The target is a DUF4326 domain-containing protein from unclassified Caudoviricetes.

Target sequence: MVTKVVNMHKDRHFDIDITRNGMYGNPFILGKDGDRVNVINKFRDWIKGISCQEVEPIRRRSIVESLPSMKDKVLGCVCAPNPCHGDVYVDFIEGVEEIIC

Starting minibinder: LSERQRALVRELFEEYKAAGEEPSPKIVFYVLRVQFRIRFPDEAGALSPGEEARLVRRMADLFLELQRADRAQ

The predicted pose of the binder on its target:
Amino acid sequence: MVTKVVNMHKDRHFDIDITRNGMYGNPFILGKDGDRVNVINKFRDWIKGISCQEVEPIRRRSIVESLPSMKDKVLGCVCAPNPCHGDVYVDFIEGVEEIIC
Amino acid sequence: LSERQRALVRELFEEYKAAGEEPSPKIVFYVLRVQFRIRFPDEAGALSPGEEARLVRRMADLFLELQRADRAQ
């Protein structure tokens, strides 16, 4: 099993909703907070704890604490195959990226 | 609710208050569910999904009561 991202409109089976309907949504909004690359990078730095520390700090901590429980799960988004914050979750869960603080 | 469960809710409420943040009821529910599973894994594992949801809902209701009481001051 590996952690992967699927588009919930194209695949019916997923384990965790990572949209804003749950707690795993990207707080940085495409268009409002930058283009697609910018909001994904803001999300990455937010989860790492190196920037935007004032943005929903309690939700961020809960996300970080729950990352081990997301391993080997199918993450449901509405973006794939376009890049999204789900790719960041995969990077952290699979050990490609590390939490700094 | 047990005393440990009440303590979790009060702790979370004080963290949000210190941050100056008023989370939506939906976020409160999900954050509490994560914290419940982390702090009380044996209790969480013993509950069905429906039982867990009802317990976490009661914890979320206590959060909202604390919020209302704080606003009244």
């Amino acid at each position: 099993m590996v952690t992967k991202v699927v588009n919930m409109h194209k695949d019916r089976h997923f384990d965790i909703d990572i949209t804003r309907n749950g707690m795993y949504g990207n707080p940085f909004i495409l268009g409002k907070d930058g283009d697609r690359v910018n909001v994904i990078n803001k999300f990455r730095d937010w989860i790492k704890g190196i920037s935007c520390q004032e943005v929903e700090p309690i939700r961020r901590r809960s996300i970080v604490e729950s990352l081990p429980s997301m391993k080997d799960k199918v993450l449901g988004c509405v973006c794939a195959p376009n890049p999204c914050h789900g790719d960041v979750y995969v990077d952290f869960i699979e050990g490609v990226e590390e939490i700094i603080c | 609710l047990s005393e440990r469960q009440r303590a979790l809710v009060r702790e979370l409420f004080e963290e949000y208050k210190a941050a100056g943040e008023e989370p939506s009821p939906k976020i409160v529910f999900y954050v509490l569910r994560v914290q419940f599973r982390i702090r009380f894994p044996d209790e969480a594992g013993a509950l069905s999904p429906g039982e867990e949801a009802r317990l976490v809902r009661r914890m979320a209701d206590l959060f909202l009561e604390l919020q209302r009481a704080d606003r009244a001051q």

All structures and outcomes here are computed predictions rather than measurements.

Problem: Is E15R/V31W predicted to be good or bad for binding?

Solution: Bad. In the parent, binder E15 forms a salt bridge with target R61, and binder V31 rests against target S62. The edited binder docks differently, with R15 at target P81 and D87, and W31 at target R36, N82 and P83. Reversed charge, added bulk or both may disfavor the original placement.

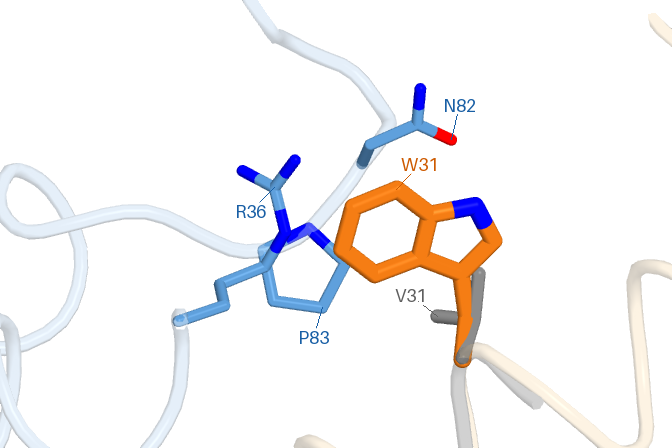
V31W near target R36, N82 and P83, with the old binder laid onto the new pose, the old side chain gray, the new one orange and target residues blue. Each close-up shows one of several predicted models, with close polar atoms joined by dashes; the text follows the consensus of the predictions, so the two can differ.

Problem: Is predicted binding preserved, improved, or reduced following Q35E?

Solution: Improved. On binder helix 2, Q35 hydrogen-bonds to target S62 and E65. Glutamate keeps the serine bond but puts a negative charge near E65. Perhaps a charged acceptor suits the serine hydroxyl enough to outweigh that repulsion. This design becomes the parent.

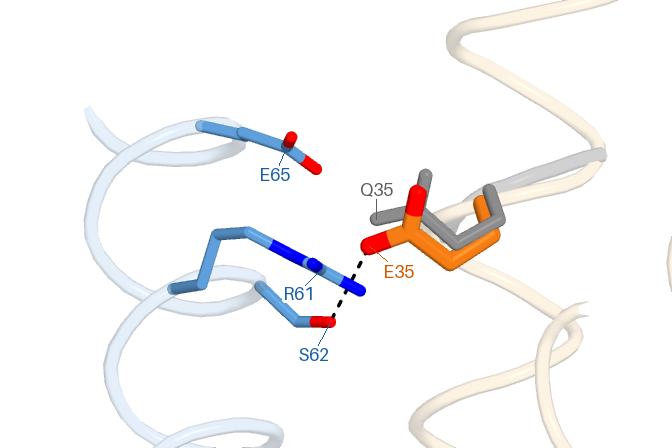
Q35E with target R61, S62 and E65.

Problem: Does E15L/V34N strengthen or weaken the modelled complex?

Solution: It weakens it. On binder helix 1, L15 gives up the salt bridge to target R61 and only grazes target I58. On helix 2, V34 lies against target M23, S62 and S66, whereas N34 keeps M23 and hydrogen-bonds to the side chain and backbone of S62. Either edit could carry the cost.

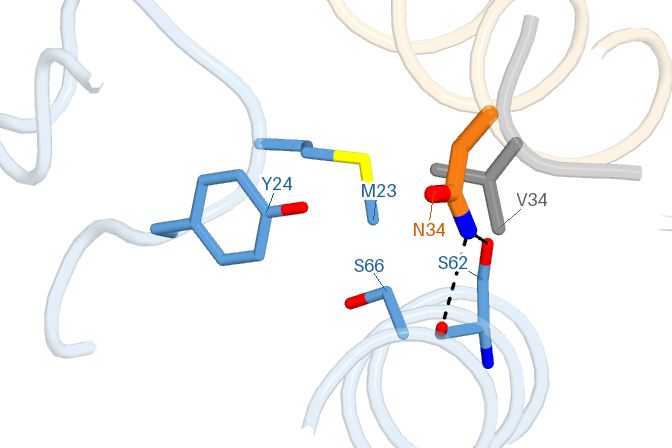
V34N with target M23, Y24, S62 and S66.

Problem: Is E15L alone expected to enhance or reduce affinity?

Solution: It is expected to reduce it. Leucine merely brushes target I58 and R61 and cannot pair with the arginine's charge. The lost salt bridge is a likely cause, though binder R39 also comes close to the similarly charged target R61.

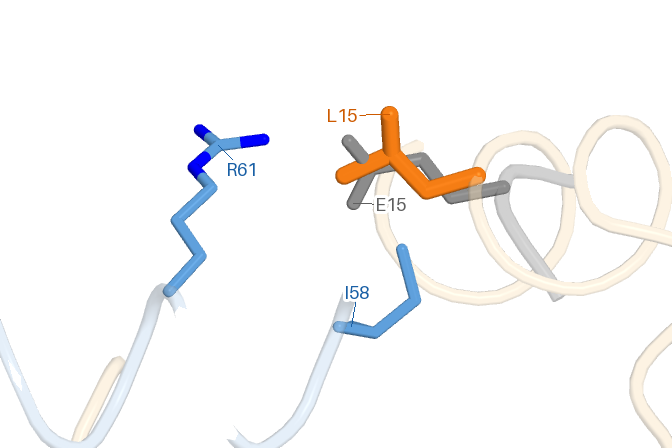
E15L with target I58 and R61.

Problem: Is the Y30T design predicted to bind more tightly than the parent?

Solution: No, far less tightly. Y30, on binder helix 2, lies against the target loop at G22 and M23. Threonine keeps both contacts and adds a hydrogen bond to the M23 backbone, so the contacts do not explain the drop. A short, beta-branched residue may cover the loop less well or suit the helix poorly.

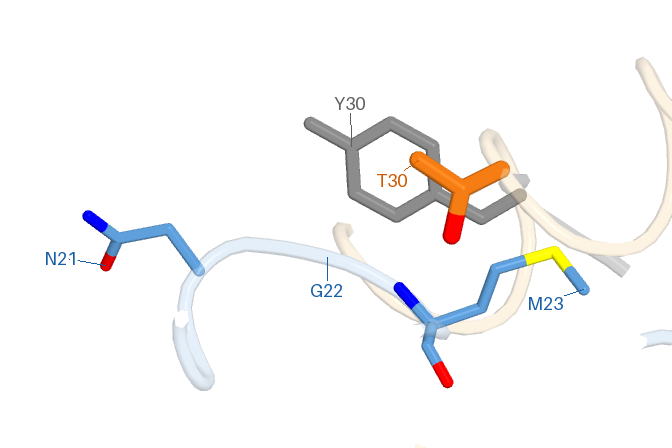
Y30T with target N21, G22 and M23.

Problem: Is V34N/L66I good or bad for predicted binding?

Solution: Neither, and the parent stays. Binder N34 again trades valine's packing against the target serines for hydrogen bonds to S62, while still touching target M23. Position 66, on binder helix 4, has no lasting target contact with either side chain. The new bonds may only repay the cost of stripping water from an amide.

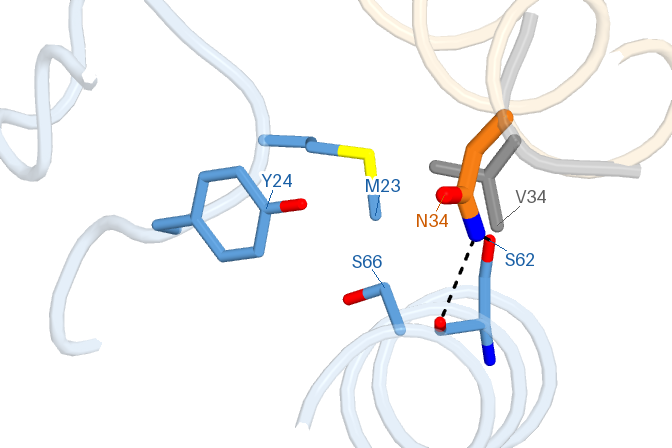
V34N beside target M23, Y24, S62 and S66.

Problem: Is modelled binding preserved, improved, or reduced following I27T/I38R?

Solution: Reduced. Both edits sit on binder helix 2. I27 leans on target R59, which the smaller threonine hardly reaches. R38 adds a salt bridge to the existing contact with target E65, while binder E35 loses its hydrogen bond to target S62. The losses appear to outweigh the new charge pair.

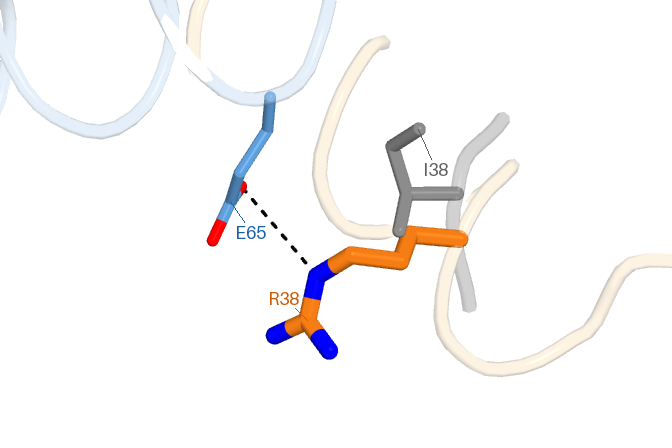
I38R with target E65.

Problem: Does Y30L/I38R strengthen or weaken the predicted complex?

Solution: It strengthens it. Binder L30 covers target G22 and M23 as tyrosine does, so a ring seems unnecessary there. Binder R38 again forms a salt bridge with target E65, and binder E21 no longer sits near the like charge of target E56. The credit cannot be divided, and both edits pass into the new parent.

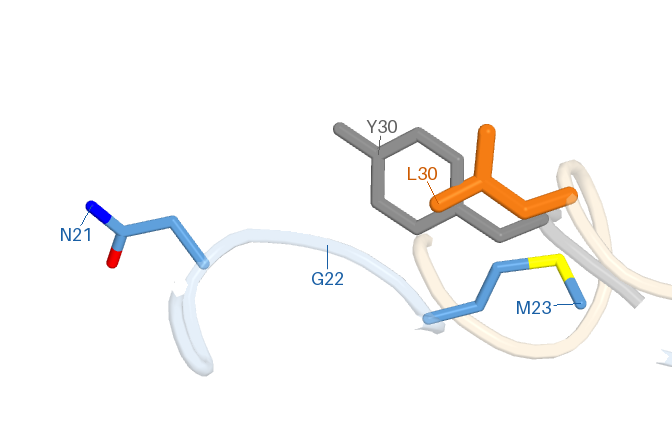
Y30L with target N21, G22 and M23.

Problem: Is E35L expected to be affinity-enhancing or affinity-reducing?

Solution: Expected to be reducing. Leucine removes the negative charge beside target E65, which it only skims, but also forfeits the hydrogen bond to target S62. Binder E21 returns toward target E56 as well. The serine bond seems worth more than relief from the neighboring charge.

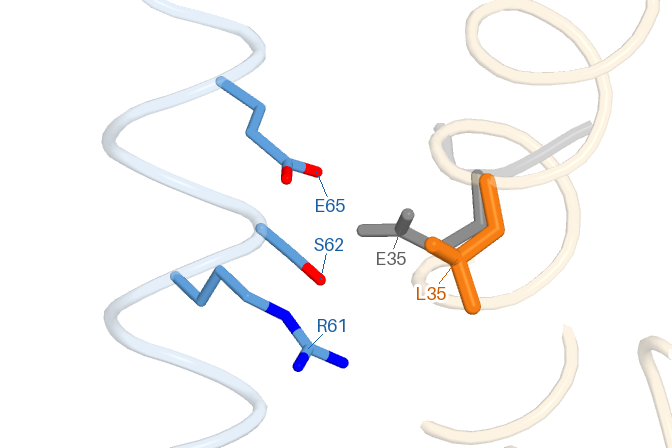
E35L with target R61, S62 and E65.

Problem: Do we expect the L12Q/K26I/L30F design to bind more tightly than the parent?

Solution: No, far less tightly. Binder position 12 stays at the fringe of target I58 and R61. On helix 2, I26 cannot make lysine's hydrogen bond to the target N21 backbone, and F30 keeps target M23 but loses G22. The bond from binder E35 to target S62 also goes, suggesting that the disturbance spreads along the helix.

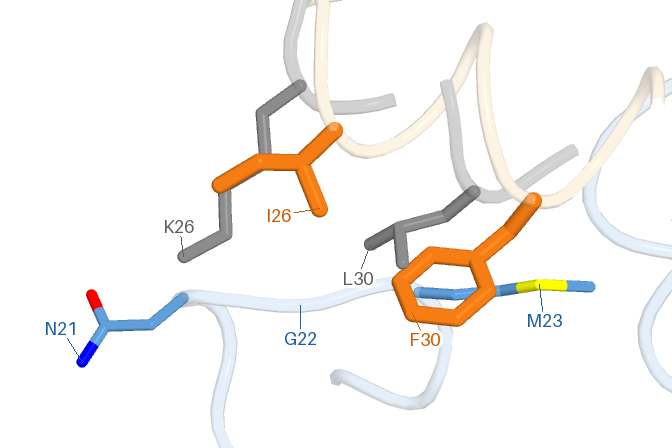
L30F and K26I with target N21, G22 and M23.

Problem: Good or bad for computed binding: E3P/V34N?

Solution: Very bad. Binder N34 retains valine's contact with target M23 and hydrogen-bonds to target S62 and S66, while binder position 3 has no persistent target contact before or after. These contacts do not explain the loss. Proline might disturb the start of helix 1, but it is not tested alone.

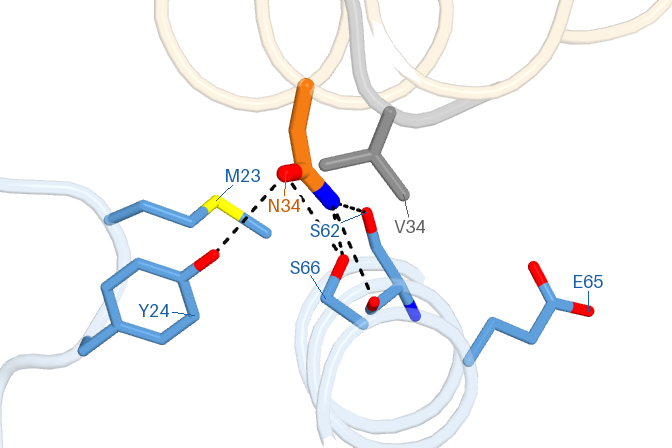
V34N with target M23, Y24, S62, E65 and S66.

Problem: Is predicted binding preserved, improved, or reduced following E15W/A19T/R38I?

Solution: Preserved, and the parent is kept. The salt bridges to target R61 and E65 disappear. In their place, binder W15 lies against target I58 and R61, and I38 against target E65 and S66. Binder T19 also settles onto target P57 and I58, which alanine scarcely meets. Added packing plausibly offsets the lost charge pairs.

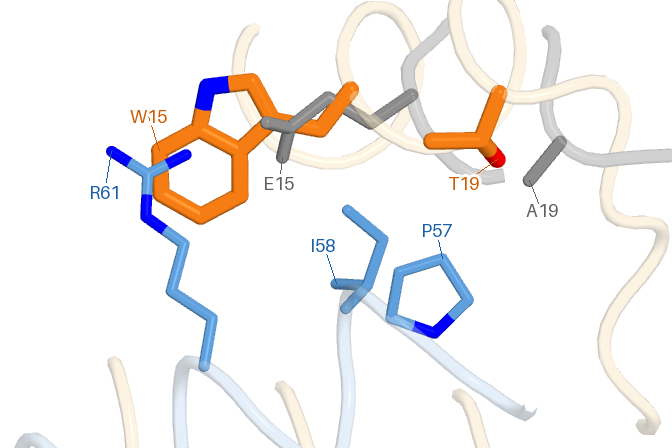
E15W and A19T with target P57, I58 and R61.

Problem: Does K26N/E35N strengthen or weaken the modelled complex?

Solution: It weakens it greatly. In the parent, binder K26 hydrogen-bonds to the target N21 backbone, and binder E35 to target S62. Shorter, neutral asparagines may fail to reach these partners, but the edited binder cannot be placed reliably, so its contacts are unknown.

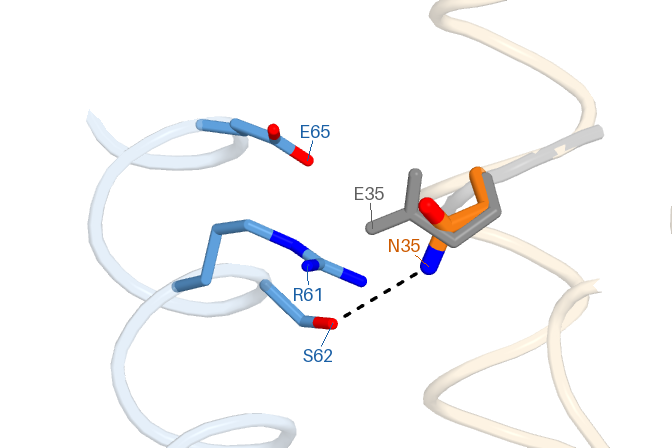
E35N with target R61, S62 and E65.

Problem: Is Y16D/V31S/R38N expected to enhance or reduce affinity?

Solution: It is expected to reduce it sharply. The parent's Y16, V31 and R38 meet target I58, S62 and E65, respectively. No trustworthy arrangement emerges after the edits. Small polar replacements probably sacrifice packing on helices 1 and 2, along with the salt bridge to E65.

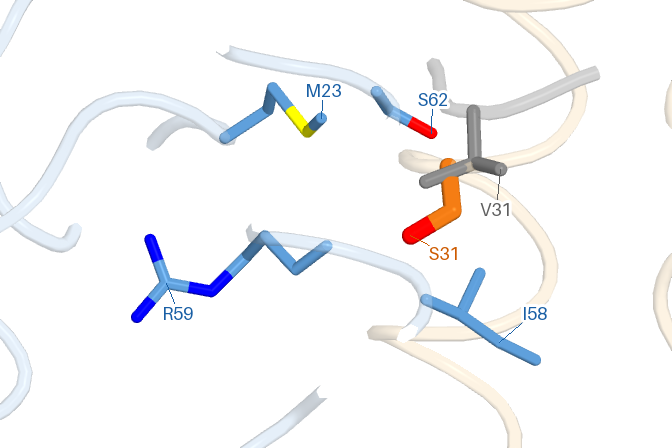
V31S with target M23, I58, R59 and S62.

Problem: Is the I27M/V31G design predicted to bind more tightly than the parent?

Solution: No, much less tightly. In the parent, binder I27 touches target M23 and binder V31 touches target S62, but the new docking is too uncertain to read. Glycine removes a side chain and tends to loosen helices, a plausible cause, although methionine may contribute.

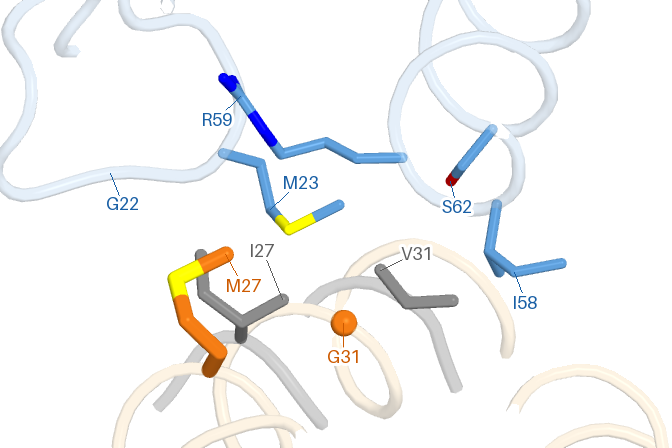
I27M and V31G with target G22, M23, I58, R59 and S62.

Problem: Is E15L/V34N/Q67R predicted to be good or bad for binding?

Solution: Very good, and this design becomes the parent. Binder N34 keeps valine's contact with target M23 and hydrogen-bonds to target Y24, S62, S66 and the S62 backbone. An amide both donates and accepts, which suits these hydroxyls. Binder L15 loses the salt bridge to target R61 but stays against I58, and binder V31 shifts from target S62 to M23 and R59. On helix 4, neither Q67 nor R67 holds a target contact.

Recall that E15L/V34N hurts an earlier parent. This design differs from that one by Y30L, I38R and Q67R, so the pair's value appears to depend on its surroundings.

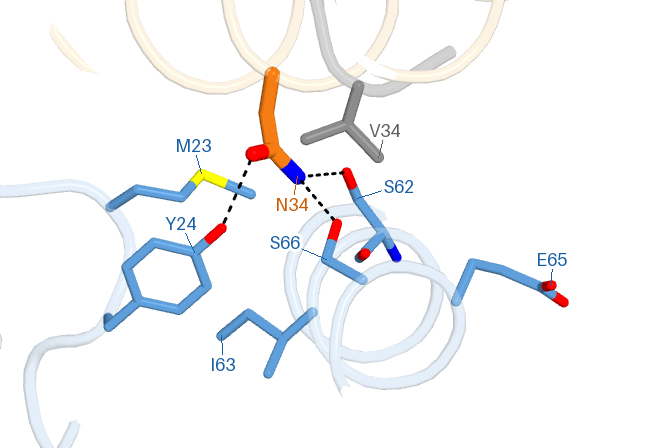
V34N with target M23, Y24, S62, I63, E65 and S66.

Problem: Is computed binding preserved, improved, or reduced following L12M?

Solution: Preserved. At this position on binder helix 1, leucine and methionine both just graze target I58. A similar hydrophobic residue at the rim seems to change little, and the edit is not kept.

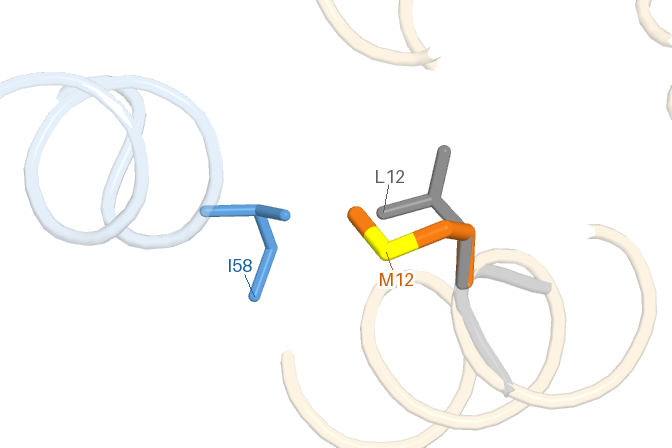
L12M with target I58.

Problem: Does Y16P/L30F/N34E strengthen or weaken the predicted complex?

Solution: It weakens it greatly. The binder shifts, and P16 loses tyrosine's contact with target I58, possibly also kinking helix 1. Binder E34 touches target M23 and Y24 but lacks asparagine's hydrogen bonds. Binder F30 adds target N21 to its loop contacts, while binder R38 loses its packing against target E65. No single edit can be blamed.

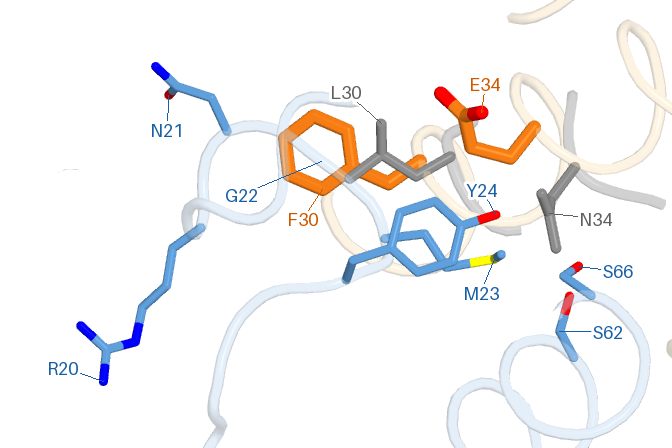
N34E and L30F with target R20 through Y24, S62 and S66.

The best design overall carries E15L/Y30L/V34N/Q35E/I38R/Q67R. Its interface is confidently modelled, and its predicted binding is far better than that of the start.

Final sequence: LSERQRALVRELFELYKAAGEEPSPKIVFLVLRNEFRRRFPDEAGALSPGEEARLVRRMADLFLELRRADRAQ

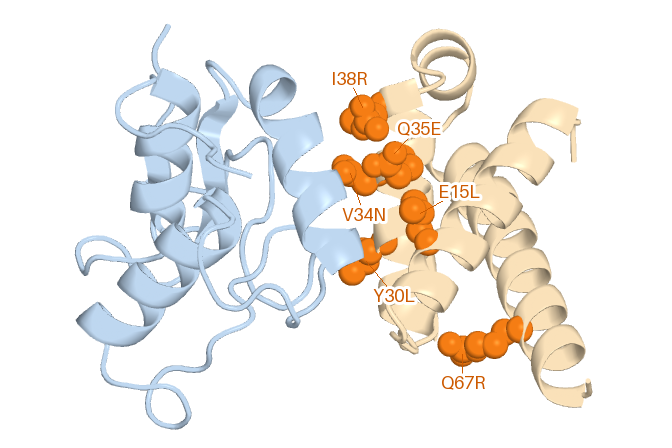
The final complex, with the target pale blue, the binder pale orange and side chains that differ from the start as orange spheres.

So what does this target want? The predictions favor an interface carried mainly by binder helix 2. K26 offers a long hydrogen-bond donor to the target N21 backbone, L30 covers target G22 and M23, and a compact hydrophobic V31 fits against target M23 and R59. Farther along, the preference turns polar: an acceptor at binder 35 for target S62, arginine at 38 for target E65, and asparagine at 34 for target Y24, S62 and S66. From helix 1, L15 and Y16 supply hydrophobic surface for target I58. L15 and N34 are conditional choices, since they accompany a gain only in the final combination.

The predictions disfavor threonine at binder 30, leucine at 35, and dropping the salt bridge at 15 without compensation. Combined edits also suggest avoiding phenylalanine at 30, very large or very small residues at 31, the loss of K26 or Y16, and proline in helix 1.